Q: The target is a GntR family transcriptional regulator from Gulosibacter.

Target sequence: MTIAFEGIDESSPAPPYEQLRMQVVAAIADGRLAPGDRLPSVRALASEIGLAANTVARAYRELEVDGHVVTAGRNGTHIAERELTAADEARALELTVAFLRDMQALGIGPESIEHRVAAALRPLA

Starting binder: RRYRITEEMIEAARRAAEEALERSNETRPEDRRWVLEQILTPWFDEDVLIVPFLLVRRNDPNDYKLITGFVFLDDGGNAEVSLDEEEGSAAQ

The two are predicted to dock like this:
Amino acid sequence: MTIAFEGIDESSPAPPYEQLRMQVVAAIADGRLAPGDRLPSVRALASEIGLAANTVARAYRELEVDGHVVTAGRNGTHIAERELTAADEARALELTVAFLRDMQALGIGPESIEHRVAAALRPLA
Amino acid sequence: RRYRITEEMIEAARRAAEEALERSNETRPEDRRWVLEQILTPWFDEDVLIVPFLLVRRNDPNDYKLITGFVFLDDGGNAEVSLDEEEGSAAQ
């Protein structure tokens, strides 16, 4: 399945990896990418669309984090069989904001929050 | 299903990241240099192990910044490192 990449809008405040991520999400929403479809490897897509390998890697990581894709080793990266509903997305945002507010109330700043989240995520992997 | 990720693979990725970081820092003022903070959760993309790593800059009390780099480690032990910079990074 070839992603119909629309290019990077350099006037956008969104970084290139976020723009790629959003285009993949749009393709899923439009039915151009279906559950179970295999995406190209990071290196293959980067070469095909002219982006740096780390940009594509970042986008794929964010897509998996958000539940849009599943990584399966030599079987590659596939569109997830279950998409989050609008309600689930709204709930996830609420939980995220509440977490940030609670950490801020403890006097914990953004860099420490990121570090703590990264450490906490190791058991989930 | 994931391939088994070994400690040897992680160590190779860390060393590659450290070597790339040292080269990148050679042209930076000491208070603007990045430090490798943490190896993040790796994954296989087909036969390539992708290992994200977190870089931190906190040489200025008011300038705490974090960026992500990536190591691409192949079956032969060759590593390619891509650093996620604040600005100007693009594919060739």
């Amino acid at each position: 399945m070839t992603i119909a990449f629309e290019g990077i809008d350099e006037s956008s405040p969104a970084p290139p990896y976020e723009q790629l991520r959003m285009q993949v999400v749009a393709a899923i929403a439009d039915g151009r990418l279906a559950p179970g479809d295999r995406l190209p490897s990071v290196r293959a897509l980067a070469s095909e669309i002219g982006l740096a390998a780390n940009t594509v890697a970042r986008a794929y990581r964010e897509l998996e984090v958000d539940g849009h894709v599943v990584t399966a080793g030599r079987n590659g990266t596939h569109i997830a069989e279950r998409e989050l509903t609008a309600a689930d997305e709204a709930r996830a945002l609420e939980l995220t904001v509440a977490f940030l507010r609670d950490m801020q109330a403890l006097g914990i700043g953004p860099e420490s929050i990121e570090h703590r989240v990264a450490a906490a995520l190791r058991p989930l992997a | 299903r994931r391939y088994r990720i070994t400690e040897e693979m992680i160590e190779a990725a860390r060393r590659a990241a450290e070597e790339a970081l040292e080269r990148s820092n050679e042209t930076r003022p000491e208070d603007r240099r990045w430090v490798l903070e943490q190896i993040l959760t790796p994954w296989f993309d087909e036969d390539v192990l992708i290992v994200p790593f977190l870089l931190v800059r906190r040489n200025d009390p008011n300038d705490y910044k974090l960026i992500t780099g990536f190591v691409f480690l192949d079956d032969g032990g060759n590593a390619e490192v891509s650093l996620d910079e604040e600005e100007g990074s693009a594919a060739q």

A: All structures and binding changes here come from a model's assessment of each variant's interface, not from measurement.

Q: What happens when the binder takes E to D at position 30, L to P at 40, F to H at 70 and D to E at 84?

A: F70 lies against target N54, A57 and R58, D84 forms a salt bridge with R58, L40 grazes R61, and E30 has no stable contact. Predicted binding is reduced, and the model cannot place the variant reliably. Histidine may cover that helix less well than phenylalanine, though any of the swaps could contribute.

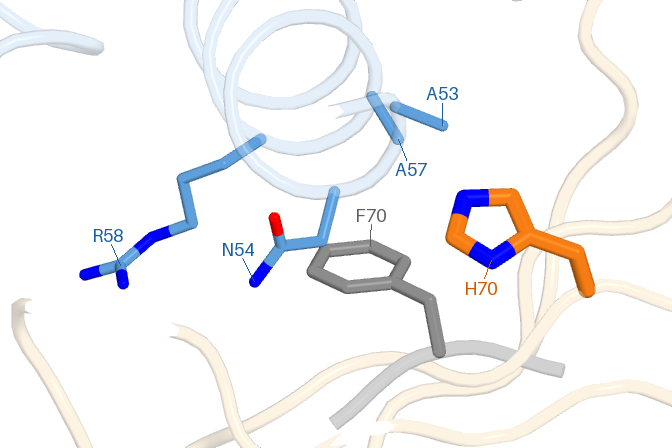
F to H at binder position 70, with the old side chain gray, the new one orange and target A53, N54, A57 and R58 blue. Here and below, any dashes link polar atoms that lie close in one sampled model; the text counts only contacts that most of the models share.

Q: What about N to L at position 59 and K to R at 65?

A: Neither residue holds a contact with the target. The variant ranks about level with its parent, the best design so far, and is not kept. The pose shifts, but neither new side chain engages the target.

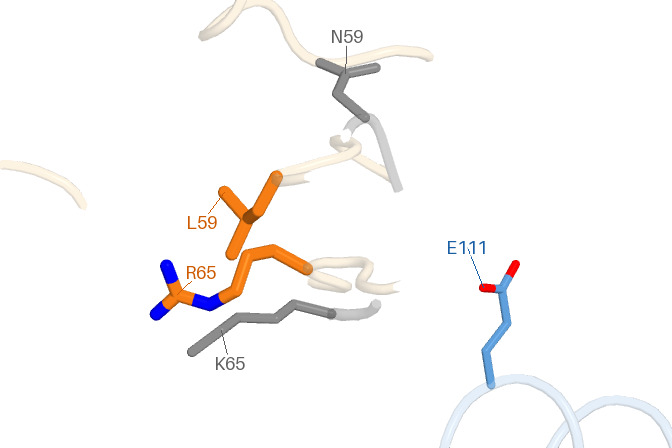
N to L at position 59 and K to R at 65, with target E111.

Q: And W to E at position 43 with L to K at 66?

A: W43 rests on target A57, R61 and T71, while L66 has no lasting contact. The variant is less likely to bind, by the model, and its pose is uncertain. Glutamate could pair with arginine in principle, but probably cannot replace tryptophan's broad surface.

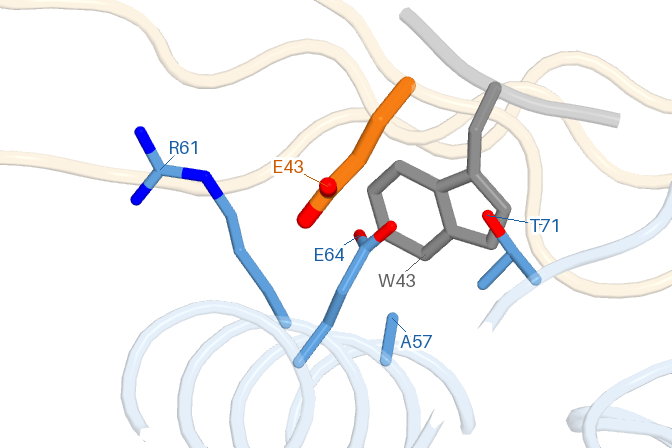
W to E at position 43, near target A57, R61 and T71.

Q: How about Y to F at position 3 and K to F at 65?

A: Y3 touches target G73 and R74; K65 has no regular partner. Predicted binding is essentially unchanged, so the parent stays. F3 keeps R74 but not G73, and F65 gains nothing, suggesting the tyrosine hydroxyl matters little.

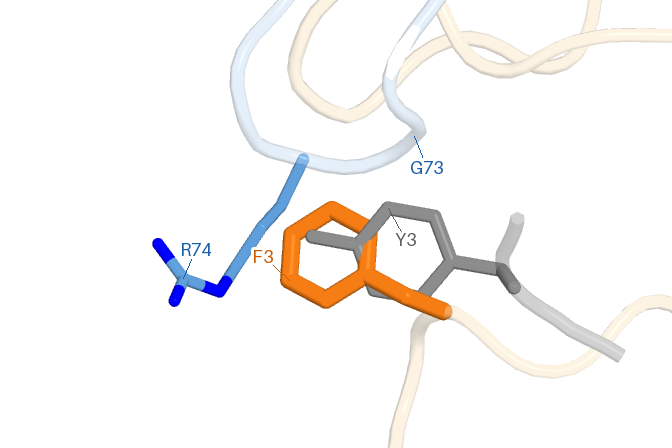
Y to F at position 3, beside target G73 and R74.

Q: What of E to A at position 46 and Y to R at 64?

A: E46 forms a salt bridge with target R38, touches S41 and shares a backbone hydrogen bond with G73. Y64 has no stable contact. Predicted affinity falls, with no dependable pose. Alanine cannot pair with R38, which is the likelier cause.

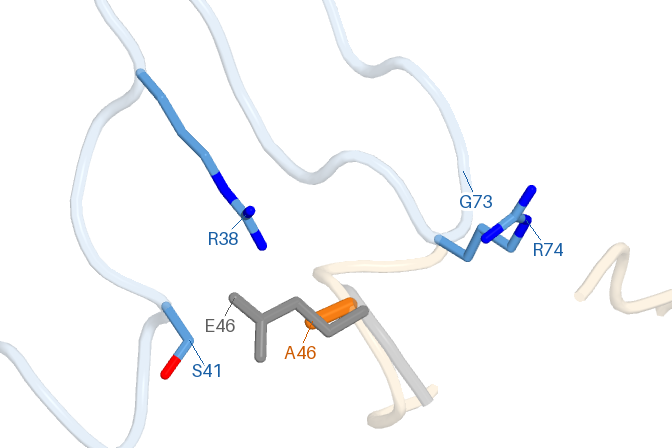
E to A at position 46, with target R38, S41 and G73.

Q: Take F to W at position 44, L to W at 83 and S to E at 89. What follows?

A: Only F44 contacts the target, at G73. The modelled interface improves greatly, and this variant becomes the parent. W44 still covers G73, W83 brushes target N54, E89 stays unengaged, and binder E87 now meets target Y17. Glycine leaves backbone exposed, which a wider ring may cover better, but the credit cannot be assigned to one swap.

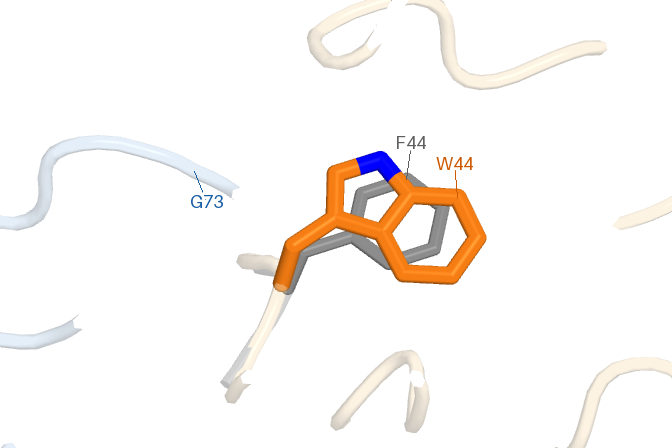
F to W at position 44, against target G73.

Q: What comes of R to H at position 2, L to F at 40 and E to R at 80?

A: R2 and L40 lightly touch target R74 and R61 respectively, and E80 forms a salt bridge with R43. The variant ranks lower, and its pose shifts. F40 settles against R61, H2 loses contact, and R80 merely grazes target A53. Binder D45 and E46 gain hydrogen bonds, but E46 trades target R38 for R43. Putting a positive charge near R43 plausibly upsets the original pairings.

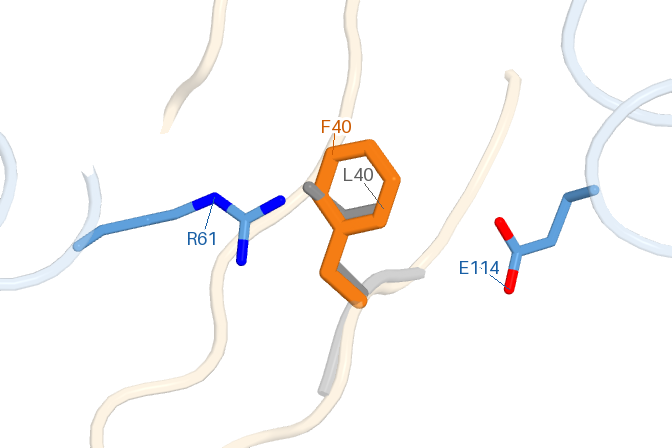
L to F at position 40, with target R61.

Q: And R to S at position 1, T to I at 68, L to I at 73 and E to D at 87?

A: T68 just reaches target R58, E87 touches Y17, and the other two lack stable contacts. Predicted affinity rises, and all four swaps carry forward. I68 sits more fully against R58 and D87 keeps Y17, although binder Y3 loses target G73. The extra nonpolar surface may suit the carbon chain of arginine.

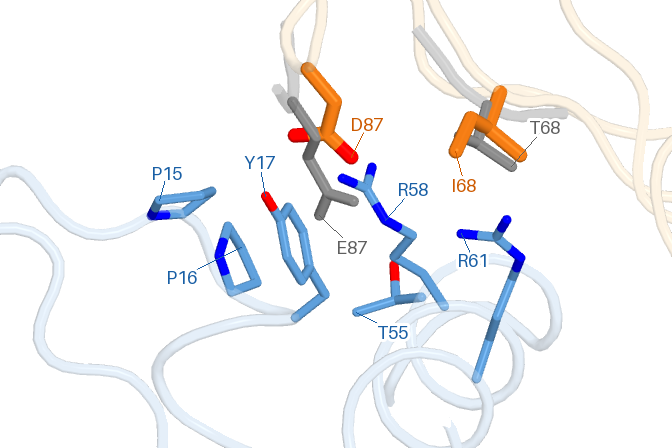
T to I at position 68 and E to D at 87, with target Y17 and R58.

Q: What about Y to M at position 3, L to Y at 40, F to E at 70 and F to Y at 72?

A: Y3 contacts target R74 and L40 grazes R61, while F70 and F72 together cover A53, N54, A57 and R58. Predicted binding is sharply reduced, and no reliable pose emerges. Adding charge and a hydroxyl over the small, nonpolar A57 is probably costly.

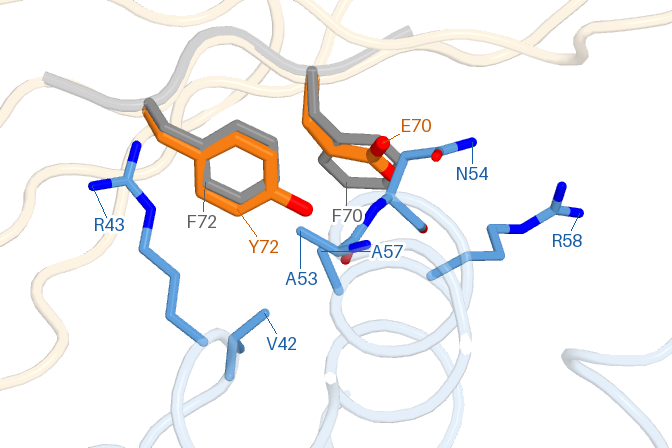
F to E at position 70 and F to Y at 72, with target A53, N54, A57 and R58.

Q: How does F to Y at position 70 fare with D to E at 87?

A: F70 covers target N54, A57 and R58, and D87 touches Y17. The variant ranks far lower. Y70 keeps the same partners, E87 switches to a salt bridge with R58, and binder I68 loses R58. Since an earlier parent carried E87, suspicion falls on the added hydroxyl, though the contacts hardly explain so large a drop.

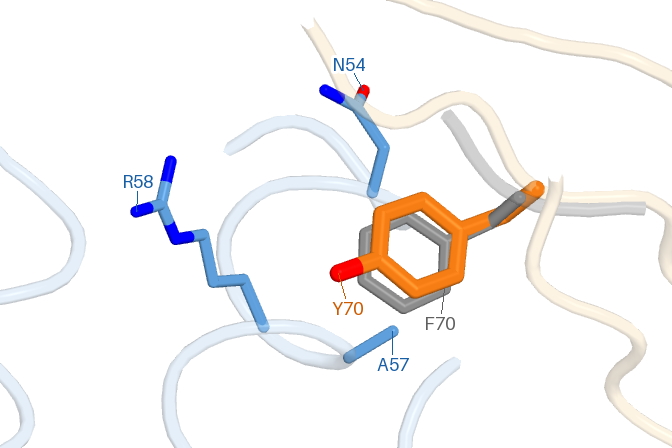
F to Y at position 70, with target N54, A57 and R58.

Q: What happens with D to N at position 45, E to Y at 46, V to A at 48 and F to Y at 72?

A: D45 touches target S41 and V42, hydrogen bonding to the V42 backbone. E46 pairs with R38, V48 skims R43, and F72 covers A53, N54 and A57. The modelled interface deteriorates badly. N45 keeps its contacts and A48 has none. Y46 spreads over the target's loops without a salt bridge, and Y72 moves toward V42 and R43, both tyrosines bonding to target backbone. Meanwhile binder W43 loses target A57 and R61, and P52 loses R61. The new contacts apparently cannot replace the old.

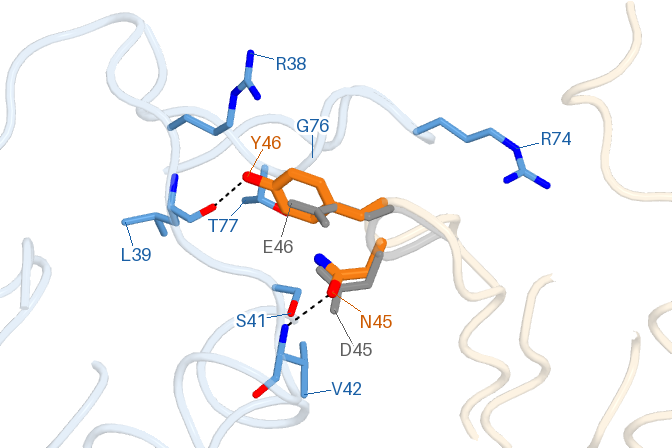
D to N at position 45 and E to Y at 46, with target R38, L39, S41 and V42.

Q: And Y to R at position 3, W to F at 44 and F to H at 72?

A: Y3 meets target R74, W44 covers G73, and F72 lies on A53, N54 and A57. By the model, the variant is much less likely to bind, and its placement is uncertain. Charge repulsion at R74, a narrower ring on G73 and a polar ring on the alanines could all contribute.

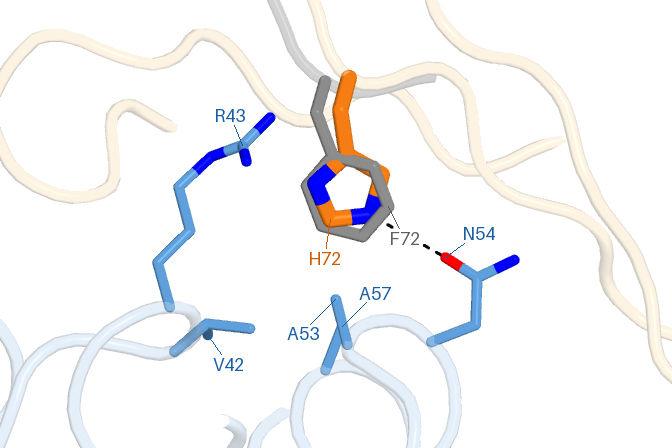
F to H at position 72, with target A53, N54 and A57.

Q: What of L to Y at position 40, E to Q at 46, P to Y at 52 and E to D at 80?

A: L40 and P52 border target R61, while E46 and E80 pair with R38 and R43. Predicted affinity falls steeply, leaving no trustworthy pose. Glutamine lacks the charge, aspartate has less reach, and two tyrosines may crowd R61.

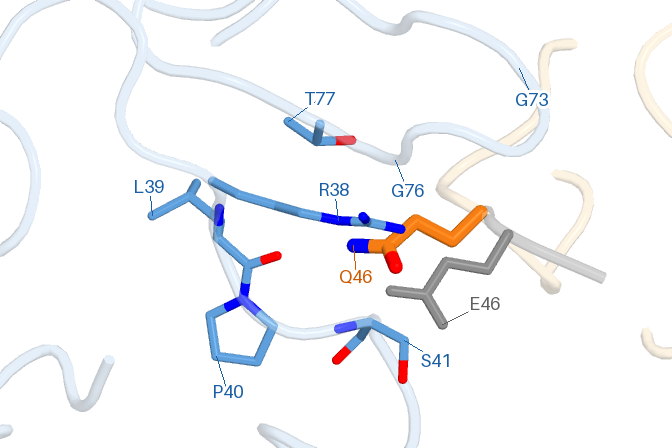
E to Q at position 46, with target R38, S41 and G73.

Q: How about F to S at position 70, F to L at 72 and E to R at 80?

A: The rings cover target A53, N54, A57 and R58, and E80 pairs with R43. This variant ranks much lower. S70 and the backbone of binder I68 hydrogen bond to target N54, but L72 keeps only A53 and R80 loses the salt bridge. Other contacts rearrange, with binder W43 and P52 leaving target R61. The added hydrogen bonds seem a poor trade for aromatic coverage and a charge pair.

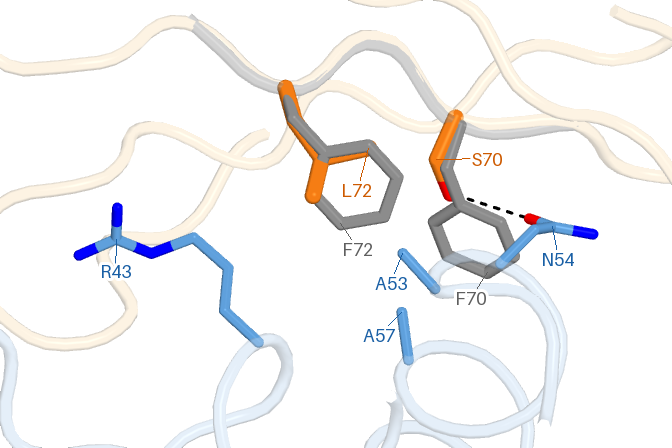
F to S at position 70 and F to L at 72, with target A53, N54 and A57.

Q: What follows P to D at position 52, D to R at 74 and D to Y at 87?

A: P52 touches target R61, D87 touches Y17, and D74 has no regular partner. Predicted binding drops heavily, and the model finds no convincing pose. Removing two acids may hurt against this arginine-rich face, but the cause is unresolved.

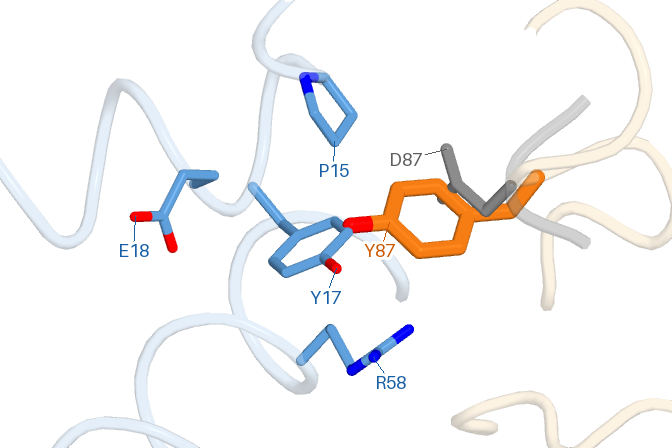
D to Y at position 87, with target P15, Y17 and R58.

Q: And I to W at position 68 with A to I at 90?

A: I68 rests against target R58; A90 has no stable contact. Predicted binding is improved, making this the parent. W68 spans R58 and R61, while I90 remains unengaged. The backbone of binder T41 gains a hydrogen bond to target R61 as P52 loses that contact. Tryptophan is the likely contributor, since its electron-rich face suits arginine.

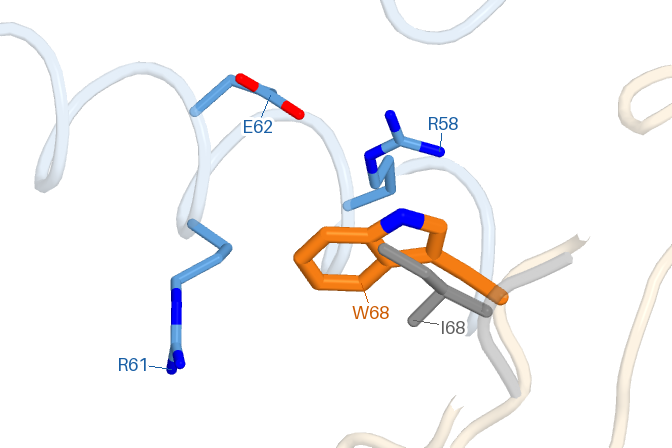
I to W at position 68, with target R58, R61 and E62.

Q: What about R to E at position 4, A to L at 12, W to T at 68 and D to E at 84?

A: W68 spans target R58 and R61, D84 now only skims N54, and the others lack stable contacts. The modelled interface deteriorates markedly, and the pose shifts. T68 scarcely reaches R58, E84 grazes N54 and T55, and E4 and L12 find no partner. Binder P52 regains target R61, but T41 and E46 lose their backbone hydrogen bonds. This fits a preference for bulk at 68.

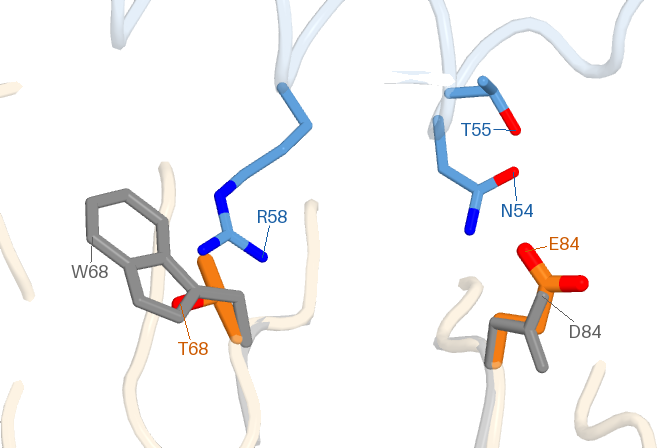
W to T at position 68 and D to E at 84, with target N54, T55 and R58.

Q: What happens with F to Y at position 70, F to E at 72 and W to D at 83?

A: F70 covers target N54, A57 and R58; F72 covers R43, A53, N54 and A57; W83 brushes N54. Predicted affinity plunges, and the pose is unreliable. Again, polar groups seem unwelcome over the target's alanines.

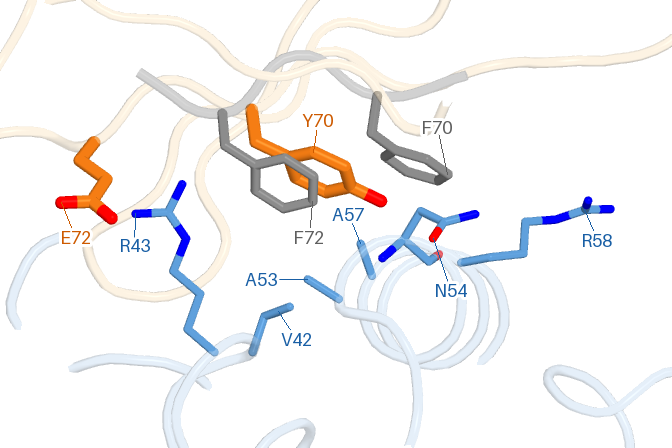
F to Y at position 70 and F to E at 72, with target A53, N54, A57 and R58.

Q: Which design is best overall?

A: The one that gained W68 and I90. It ranks far above the start, with a confidently predicted interface, and also carries S1, W44, I73, W83, D87 and E89.

Final binder: SRYRITEEMIEAARRAAEEALERSNETRPEDRRWVLEQILTPWWDEDVLIVPFLLVRRNDPNDYKLIWGFVFIDDGGNAEVSWDEEDGEIAQ

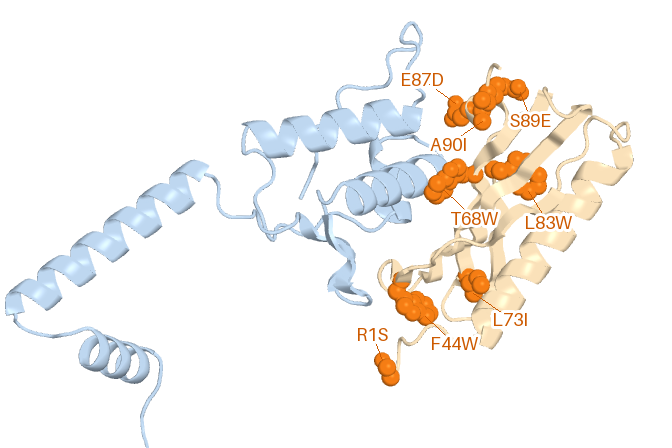
The final complex, with the target pale blue, the binder pale orange and the changed side chains as orange spheres.

Q: What does this target want from a binder?

A: The predictions favor aromatic side chains on the binder's strands, covering the target helix from A53 to R61: phenylalanine at 70 and 72, and tryptophan at 43 and 68. Binder W44 covers target G73, and either tyrosine or phenylalanine at 3 serves against R74. Around these, the predictions favor glutamates at 46 and 80, paired with target R38 and R43, while binder D45 and I50 hold target V42.

They disfavor polar or smaller replacements at 70 and 72, even tyrosine, as well as shrinking 43 or 68 and giving up either glutamate. Extra hydrogen bonds do not appear to make up for those losses. Because the swaps come in groups, each single-position preference remains an inference.